# Shaping an antibody interface against a cold-shock domain

The target was a protein containing a cold-shock domain (CSD), a small β-barrel fold known for binding single-stranded nucleic acids.

Target sequence: MSINGKVKWFNPTKGYGFIAREDSEKDVFVHSSAVQEANLELNEGDQISFDITETPKGNSAINLQKN

Its site spanned a strand surface bearing the aromatic residues Trp9, Tyr16, Phe18, Phe29 and His31, along with charged residues including Lys8, Lys14, Glu44 and Lys57. The binder was an antibody Fv.

Starting design: VH: EVQLVESGGGLVQPGGSLRLSCAASGFTFSDFFMNWVRQAPGKGLEWVGEIISYLGLVTTHYAESVKGRFTISRDDSKNSLYLQMNSLKTEDTAVYYCARLQNDGWGFNSDEYLSGPWGQGTTVTVSS VL: DIVMTQTPLSLSVTPGQPASISCKSSQSISTYGGDFFLNWVLQKPGQSPQRLIYEGSNRDSGVPDRFSGSGSGTDFTLKISRVEAEDVGVYYCMQSYGSYTFGQGTKLEIK

Modelled complex:
Amino acid sequence: MSINGKVKWFNPTKGYGFIAREDSEKDVFVHSSAVQEANLELNEGDQISFDITETPKGNSAINLQKN
Amino acid sequence: EVQLVESGGGLVQPGGSLRLSCAASGFTFSDFFMNWVRQAPGKGLEWVGEIISYLGLVTTHYAESVKGRFTISRDDSKNSLYLQMNSLKTEDTAVYYCARLQNDGWGFNSDEYLSGPWGQGTTVTVSS
Amino acid sequence: DIVMTQTPLSLSVTPGQPASISCKSSQSISTYGGDFFLNWVLQKPGQSPQRLIYEGSNRDSGVPDRFSGSGSGTDFTLKISRVEAEDVGVYYCMQSYGSYTFGQGTKLEIK
């Protein structure tokens, strides 16, 4: 399921950030592993599309693409 | 209902070692990034370090004043956070708190906004 | 590290009067969509610290509406519209943009 959003923030030193979703009030967590897998650099305000993977501990953004 | 209880403080000589523990309850501990914060007598708050975990990947970050001497670890099966303190200096004398400092962590995606209490603290005194 | 500078460091207020505390960061800690890296923490006498304001302006659960946070970029303010006796303590701003750092604290007293 591909979702559009904007990067709220991403801290490469901490290795994670959050994406504001267009389809929800709730932000989604993104880990540096997904950013590296996509071969991207995330900057505040970037428009991206992504899938959500559900885990027992919560949702995470994967399969990132810049729009 | 959220509780964090620090223990393991005490009197130690400079150059000594001490291990602090933090027992967590009332929340899903493994969902959260955890922090240590300290407060020297009569002084302000100073962040010590954090431990971040994500799907088995663990990283730690430390304040420059403790880097190389202190080590943060966690055991999610015991809902416990640890601080190993080596090569202690008199400047390390403080009350040490474990804390969830903001809504950032693996479990942030839940419907519940969570802010934690800080623990009550455990006192470390480094003195000859 | 990002240095957080609070002013004033001490504040004595008549009950019912307003109070204002300034916090300046050595670099911008604002992001797209708001101030997600600025928090205010209160330590009441003899107690552990507790968060009051997160993400610049959002009150934590149970925090009275007389507390408000504002600002962006490098300049942030905590305001108490009418100080009450229970508000005494030390107020800290805290950034979480990089490594966490606290301001020096502002001691609020009733005169």

Antibody residues are marked VH or VL, and all others belong to the target. Numbering is sequential along each chain. All structures and binding effects here were computed, and experiments would be needed to confirm them.

## The VH loops CDR-H2 and CDR-H3

The first mutant carried VH Y54K. In CDR-H2, the original tyrosine lay against target Phe29, His31 and Ser60 and formed a hydrogen bond with the serine. The modeled complex suggested that the replacement loosened binding relative to the starting design. No reliable pose emerged, so the lysine's contacts were unknown, but it probably could not supply the flat packing surface of a ring.

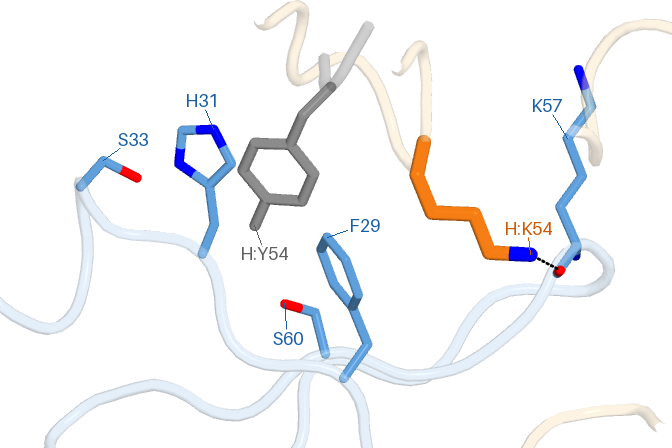
VH Y54K is shown near target Phe29, His31 and Ser60, with the old side chain gray, the new one orange and target residues blue. Here and below, any dashes link polar atoms that lie close in one sampled model; a bond that most other predictions lack is treated as absent in the text.

VH S110Y changed a CDR-H3 serine that had no lasting contact with the target. For predicted binding, it was about neutral. The tyrosine found no steady partner either, which may explain the result, although VH Ser30 gained a backbone hydrogen bond to target Lys57. The starting design was retained.

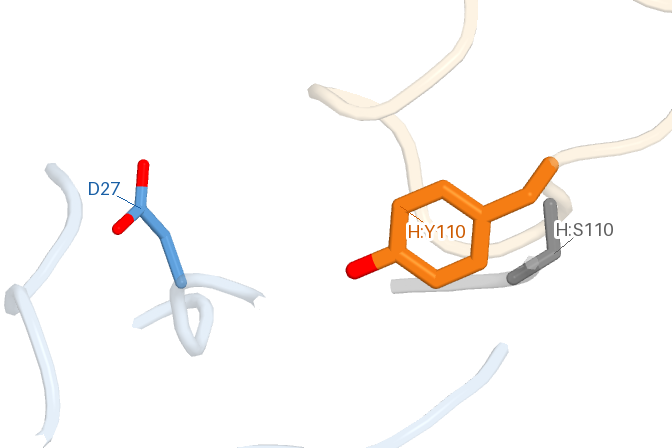
VH S110Y is shown with target Asp27.

## The first CDR of each chain

VL F37M replaced a CDR-L1 phenylalanine that rested on target Trp9. With it, the modeled antibody appeared to bind more tightly, and the mutant became the best design so far. Methionine preserved the Trp9 contact, while VL Tyr32 gained packing and a backbone-to-backbone hydrogen bond with target Lys8, and VL Tyr100 settled against Lys14. A flexible nonpolar side chain may have let neighboring residues fit more closely.

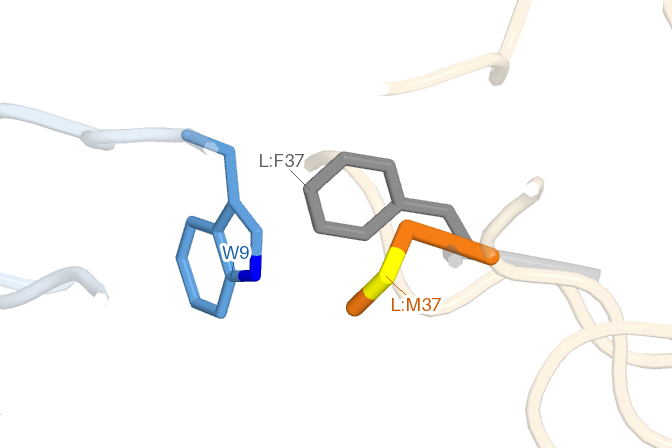
VL F37M is shown beside target Trp9.

The next mutant added VH D31F + G105R. The aspartate, in CDR-H1, had lain against target Lys57, whereas the CDR-H3 glycine had no stable target contact. The model suggested much tighter binding, and both replacements were carried forward. VH Phe31 met target Pro56 as well as Lys57, plausibly because an aromatic face suits a proline ring and the hydrocarbon stem of lysine. VH Arg105 had no steady partner. Elsewhere, VL Tyr97 gained packing against target Glu44, and VL Glu55 lost a salt bridge with Lys8. Neither replacement was tested alone, so the credit could not be divided.

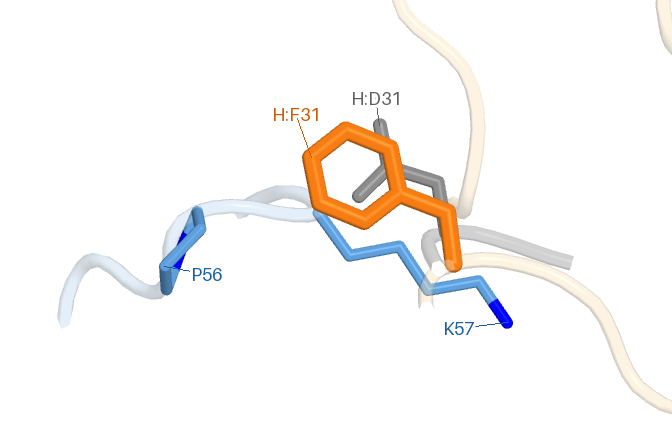
VH D31F is shown with target Pro56 and Lys57.

## The VL surface around target Trp9 and Lys14

VL S99K altered a CDR-L3 serine that only grazed target Lys14. In the prediction, this mutant bound less tightly than the best design so far and was set aside. The new lysine also just brushed Lys14. Repulsion between the positive charges may have outweighed the contacts gained by VH His61 and VH Trp106.

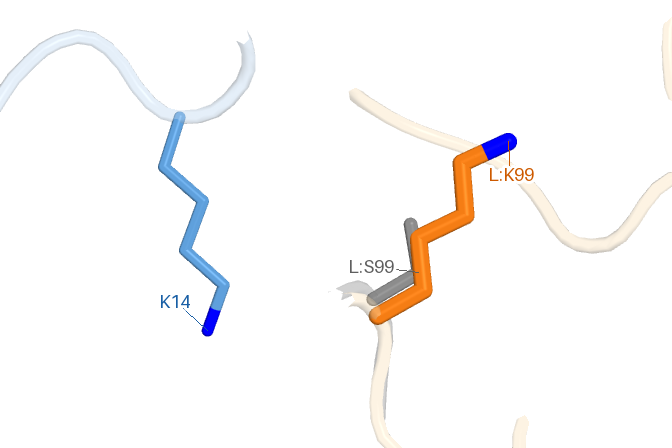
VL S99K is shown near target Lys14.

Next door, VL G98H replaced a glycine whose backbone formed a hydrogen bond with target Lys14. For computed binding, the change was detrimental. Histidine lost that bond and only skimmed Asn11, although the VL Ser99 backbone now bonded to Lys14. The loop may have needed glycine's small size or conformational freedom to hold its position.

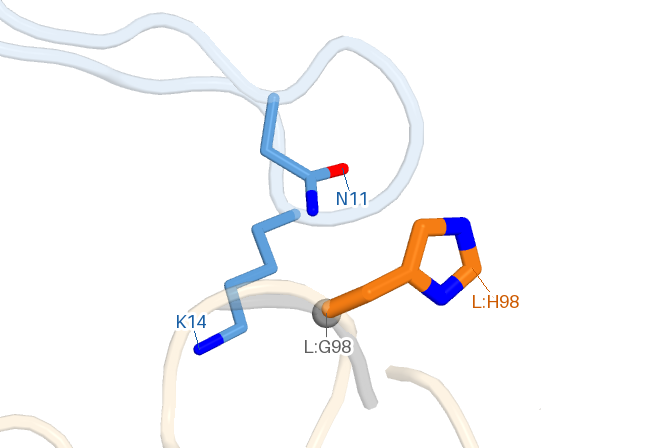
VL G98H is shown with target Asn11 and Lys14.

VL Y32N + M37E returned to CDR-L1. The tyrosine had packed against target Lys6, Lys8 and Gly45, with hydrogen bonds to Lys6 and, through its backbone, Lys8 and Glu44. The methionine had rested on Trp9. The modeled complex suggested that the pair greatly loosened binding. VL Asn32 still met Lys6 and Glu44 but lost the bonds to Lys6 and Lys8, while VL Glu37 scarcely reached Lys8 or Trp9. Removing a ring and placing a charge beside tryptophan could each have contributed.

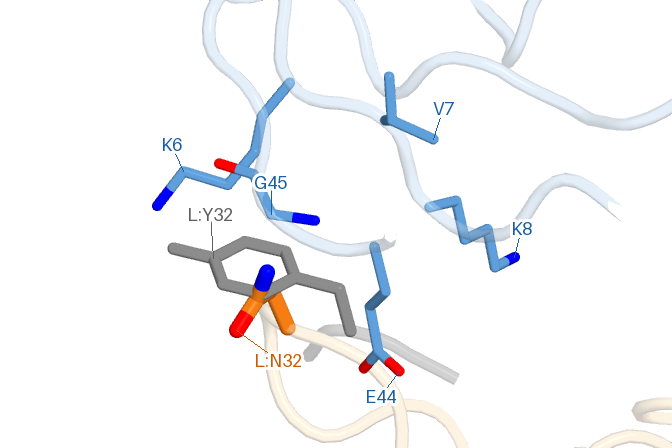
VL Y32N is shown among target Lys6, Lys8, Glu44 and Gly45.

VL Y100A shortened a CDR-L3 tyrosine that made only glancing contact with target Lys14 and Tyr16. With alanine, the antibody was predicted to bind less tightly. The position lost touch with the target, and VL Tyr97 lost its hold on Trp9 and its hydrogen bond to Glu44. A new salt bridge from VH Glu50 to Lys14 did not compensate. The ring of VL Tyr100 may therefore have served mainly to support its loop.

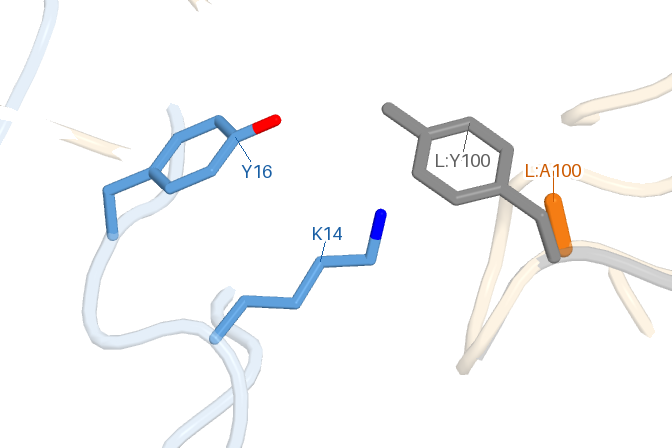
VL Y100A is shown with target Lys14 and Tyr16.

## Small residues within the VH loops

VH S53T changed a CDR-H2 serine with no persistent target contact. The model suggested that it tightened binding, and this mutant became the best design so far. Threonine made no steady contact either, so the contacts did not explain the gain. Its branched side chain might have steadied the loop between VH Ile52 and VH Tyr54.

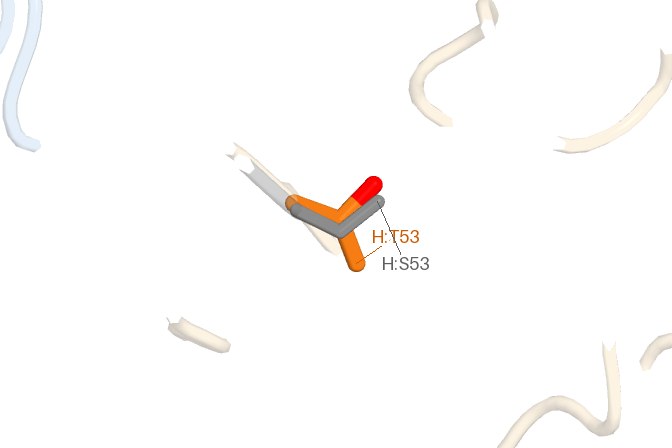
VH S53T is shown with no target residue close enough to be drawn.

VH G107A added a methyl group to a CDR-H3 glycine that brushed target Phe18 and Phe29. The computed effect on binding was roughly neutral, and glycine was kept. Alanine instead grazed Lys57 and Gly58, apparently trading one marginal contact surface for another.

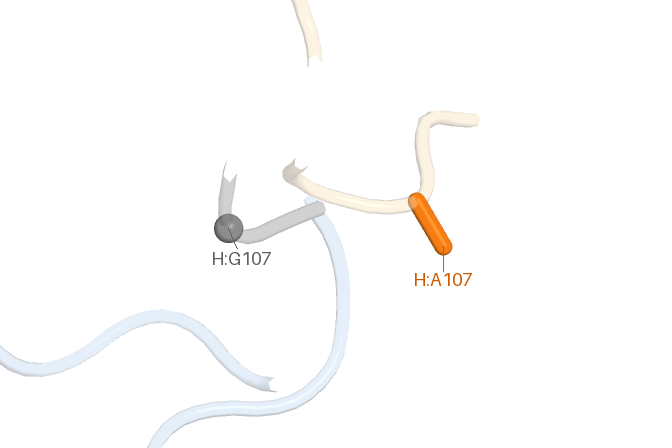
VH G107A is shown with the old binder laid onto the new pose and no target residue near enough to be drawn.

## CDR-L3 beside target Trp9 and Glu44

VH G107P + VL Y97W changed that same glycine together with a CDR-L3 tyrosine. The tyrosine had packed against target Trp9 and Glu44, hydrogen-bonded to Glu44, and bonded through its backbone to Trp9 and Asn11. The combination was predicted to be highly detrimental to binding. VL Trp97 kept only the Asn11 bond, and VH Pro107 just reached Lys57. An oversized ring, a constrained backbone or both could have been responsible.

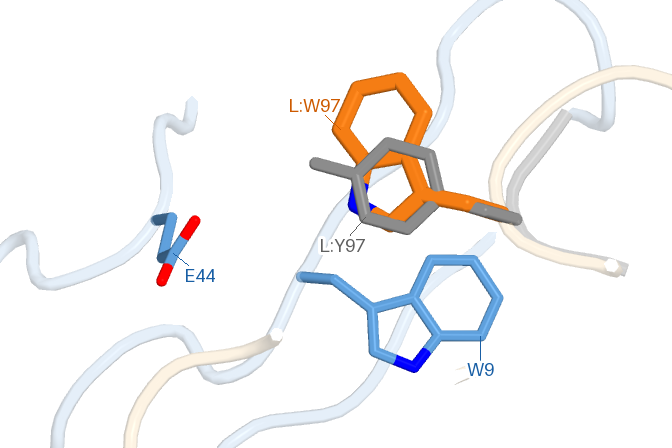
VL Y97W is shown with target Trp9 and Glu44.

VL Y97G, made alone, removed the side chain lying against target Trp9 and Glu44. With it, the modeled antibody appeared to bind far less tightly. Again only the Asn11 bond survived at this position. VL Thr31 also parted from Trp9, and VH Phe31 from Pro56, suggesting that the tyrosine helped seat both chains.

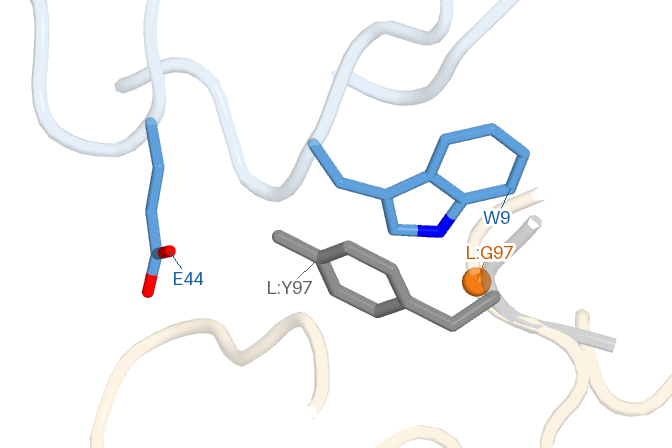
VL Y97G is shown beside target Trp9 and Glu44.

VL Y97R offered the tyrosine's partners a long, positive side chain instead. The modeled complex suggested looser binding than in the best design so far. Arginine kept the Asn11 bond and formed a salt bridge with target Glu44, but lost the Trp9 contacts. Charge pairing may explain why it cost less than glycine, though it seemed to replace only part of the tyrosine's role.

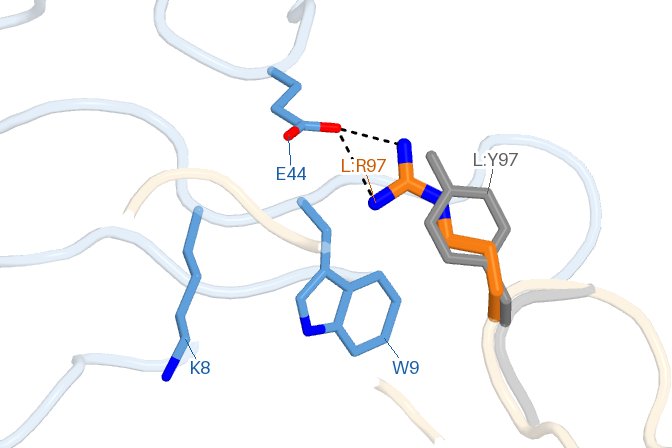
VL Y97R is shown with target Lys8, Trp9 and Glu44.

## Packing around target Tyr16 and Trp9

VH I52T replaced a CDR-H2 isoleucine nestled against target Lys14 and Tyr16. For predicted binding, it was strongly detrimental. Threonine retained only the Tyr16 contact, and across the interface VL Tyr97 lost its hold on Trp9 and VL Tyr32 its hydrogen bond to Lys6. The smaller, more polar residue probably underfilled the space and let the antibody shift.

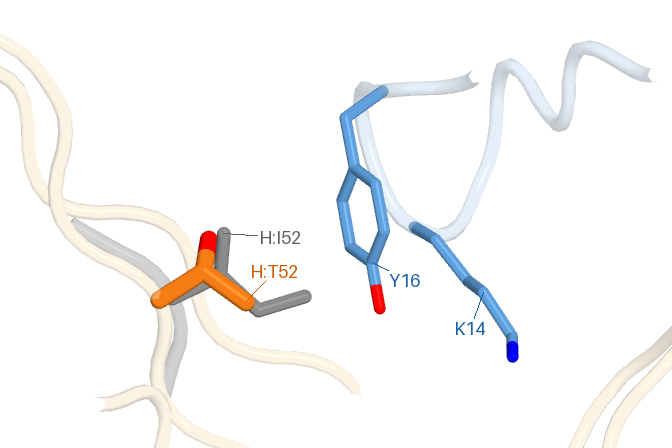
VH I52T is shown near target Lys14 and Tyr16.

VL T31Y + Y97H changed a CDR-L1 threonine that rested on target Trp9, along with the tyrosine that engaged Trp9, Asn11 and Glu44. With both, the antibody was predicted to bind much less tightly. VL Tyr31 packed against Lys8 and Trp9, but VL His97 retained only a faint contact with Asn11. This echoed the other losses at VL position 97, although neither replacement's share was isolated.

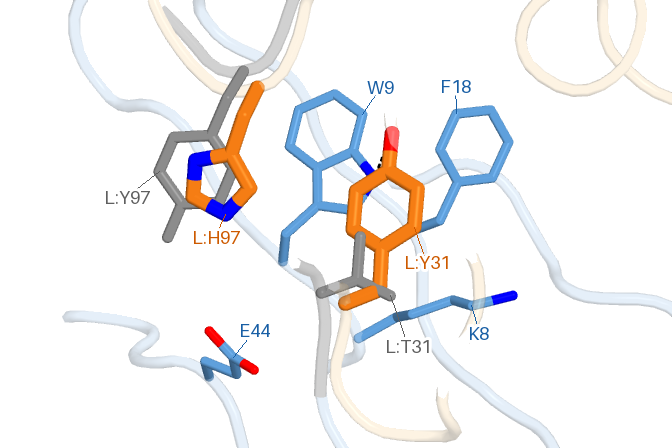
VL T31Y + Y97H is shown with target Lys8, Trp9, Phe18 and Glu44.

## The interface as a whole

The best design overall combined VH D31F + S53T + G105R with VL F37M. Its interface was modeled with confidence, and its predicted binding was far better than that of the starting design.

Final design: VH: EVQLVESGGGLVQPGGSLRLSCAASGFTFSFFFMNWVRQAPGKGLEWVGEIITYLGLVTTHYAESVKGRFTISRDDSKNSLYLQMNSLKTEDTAVYYCARLQNDRWGFNSDEYLSGPWGQGTTVTVSS VL: DIVMTQTPLSLSVTPGQPASISCKSSQSISTYGGDFMLNWVLQKPGQSPQRLIYEGSNRDSGVPDRFSGSGSGTDFTLKISRVEAEDVGVYYCMQSYGSYTFGQGTKLEIK

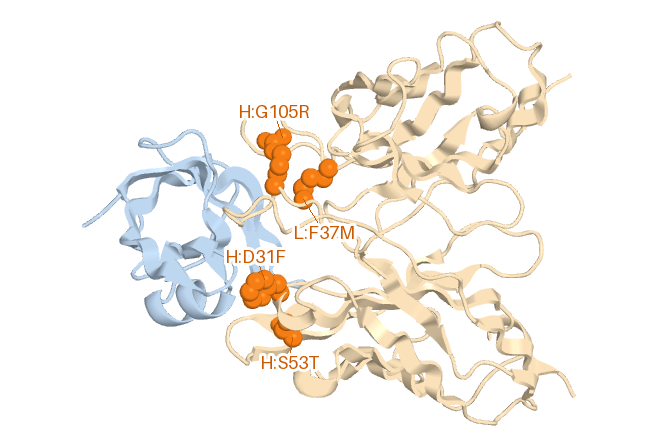
The final complex is shown with the target pale blue, the binder pale orange and side chains that differ from the start as orange spheres.

Against this target, the predictions favored aromatic and nonpolar packing reinforced by hydrogen bonds. Tyrosine suited VH 54 against target Phe29, His31 and Ser60, and VL 97 against Trp9 and Glu44. It probably also suited VL 32 beside Lys6 and Lys8. Isoleucine was preferred at VH 52 against Lys14 and Tyr16, and methionine at VL 37 against Trp9. VH Phe31, facing Pro56 and Lys57, was favored as a pair with VH Arg105. Around these contacts, the models preferred VH Thr53, VL Gly98 and VL Tyr100, possibly for loop shape.

The predictions argued against shrinking VH Ile52 or VL Tyr97, exchanging the contact tyrosines for charged residues even when a salt bridge resulted, and placing a positive charge at VL 99 beside target Lys14.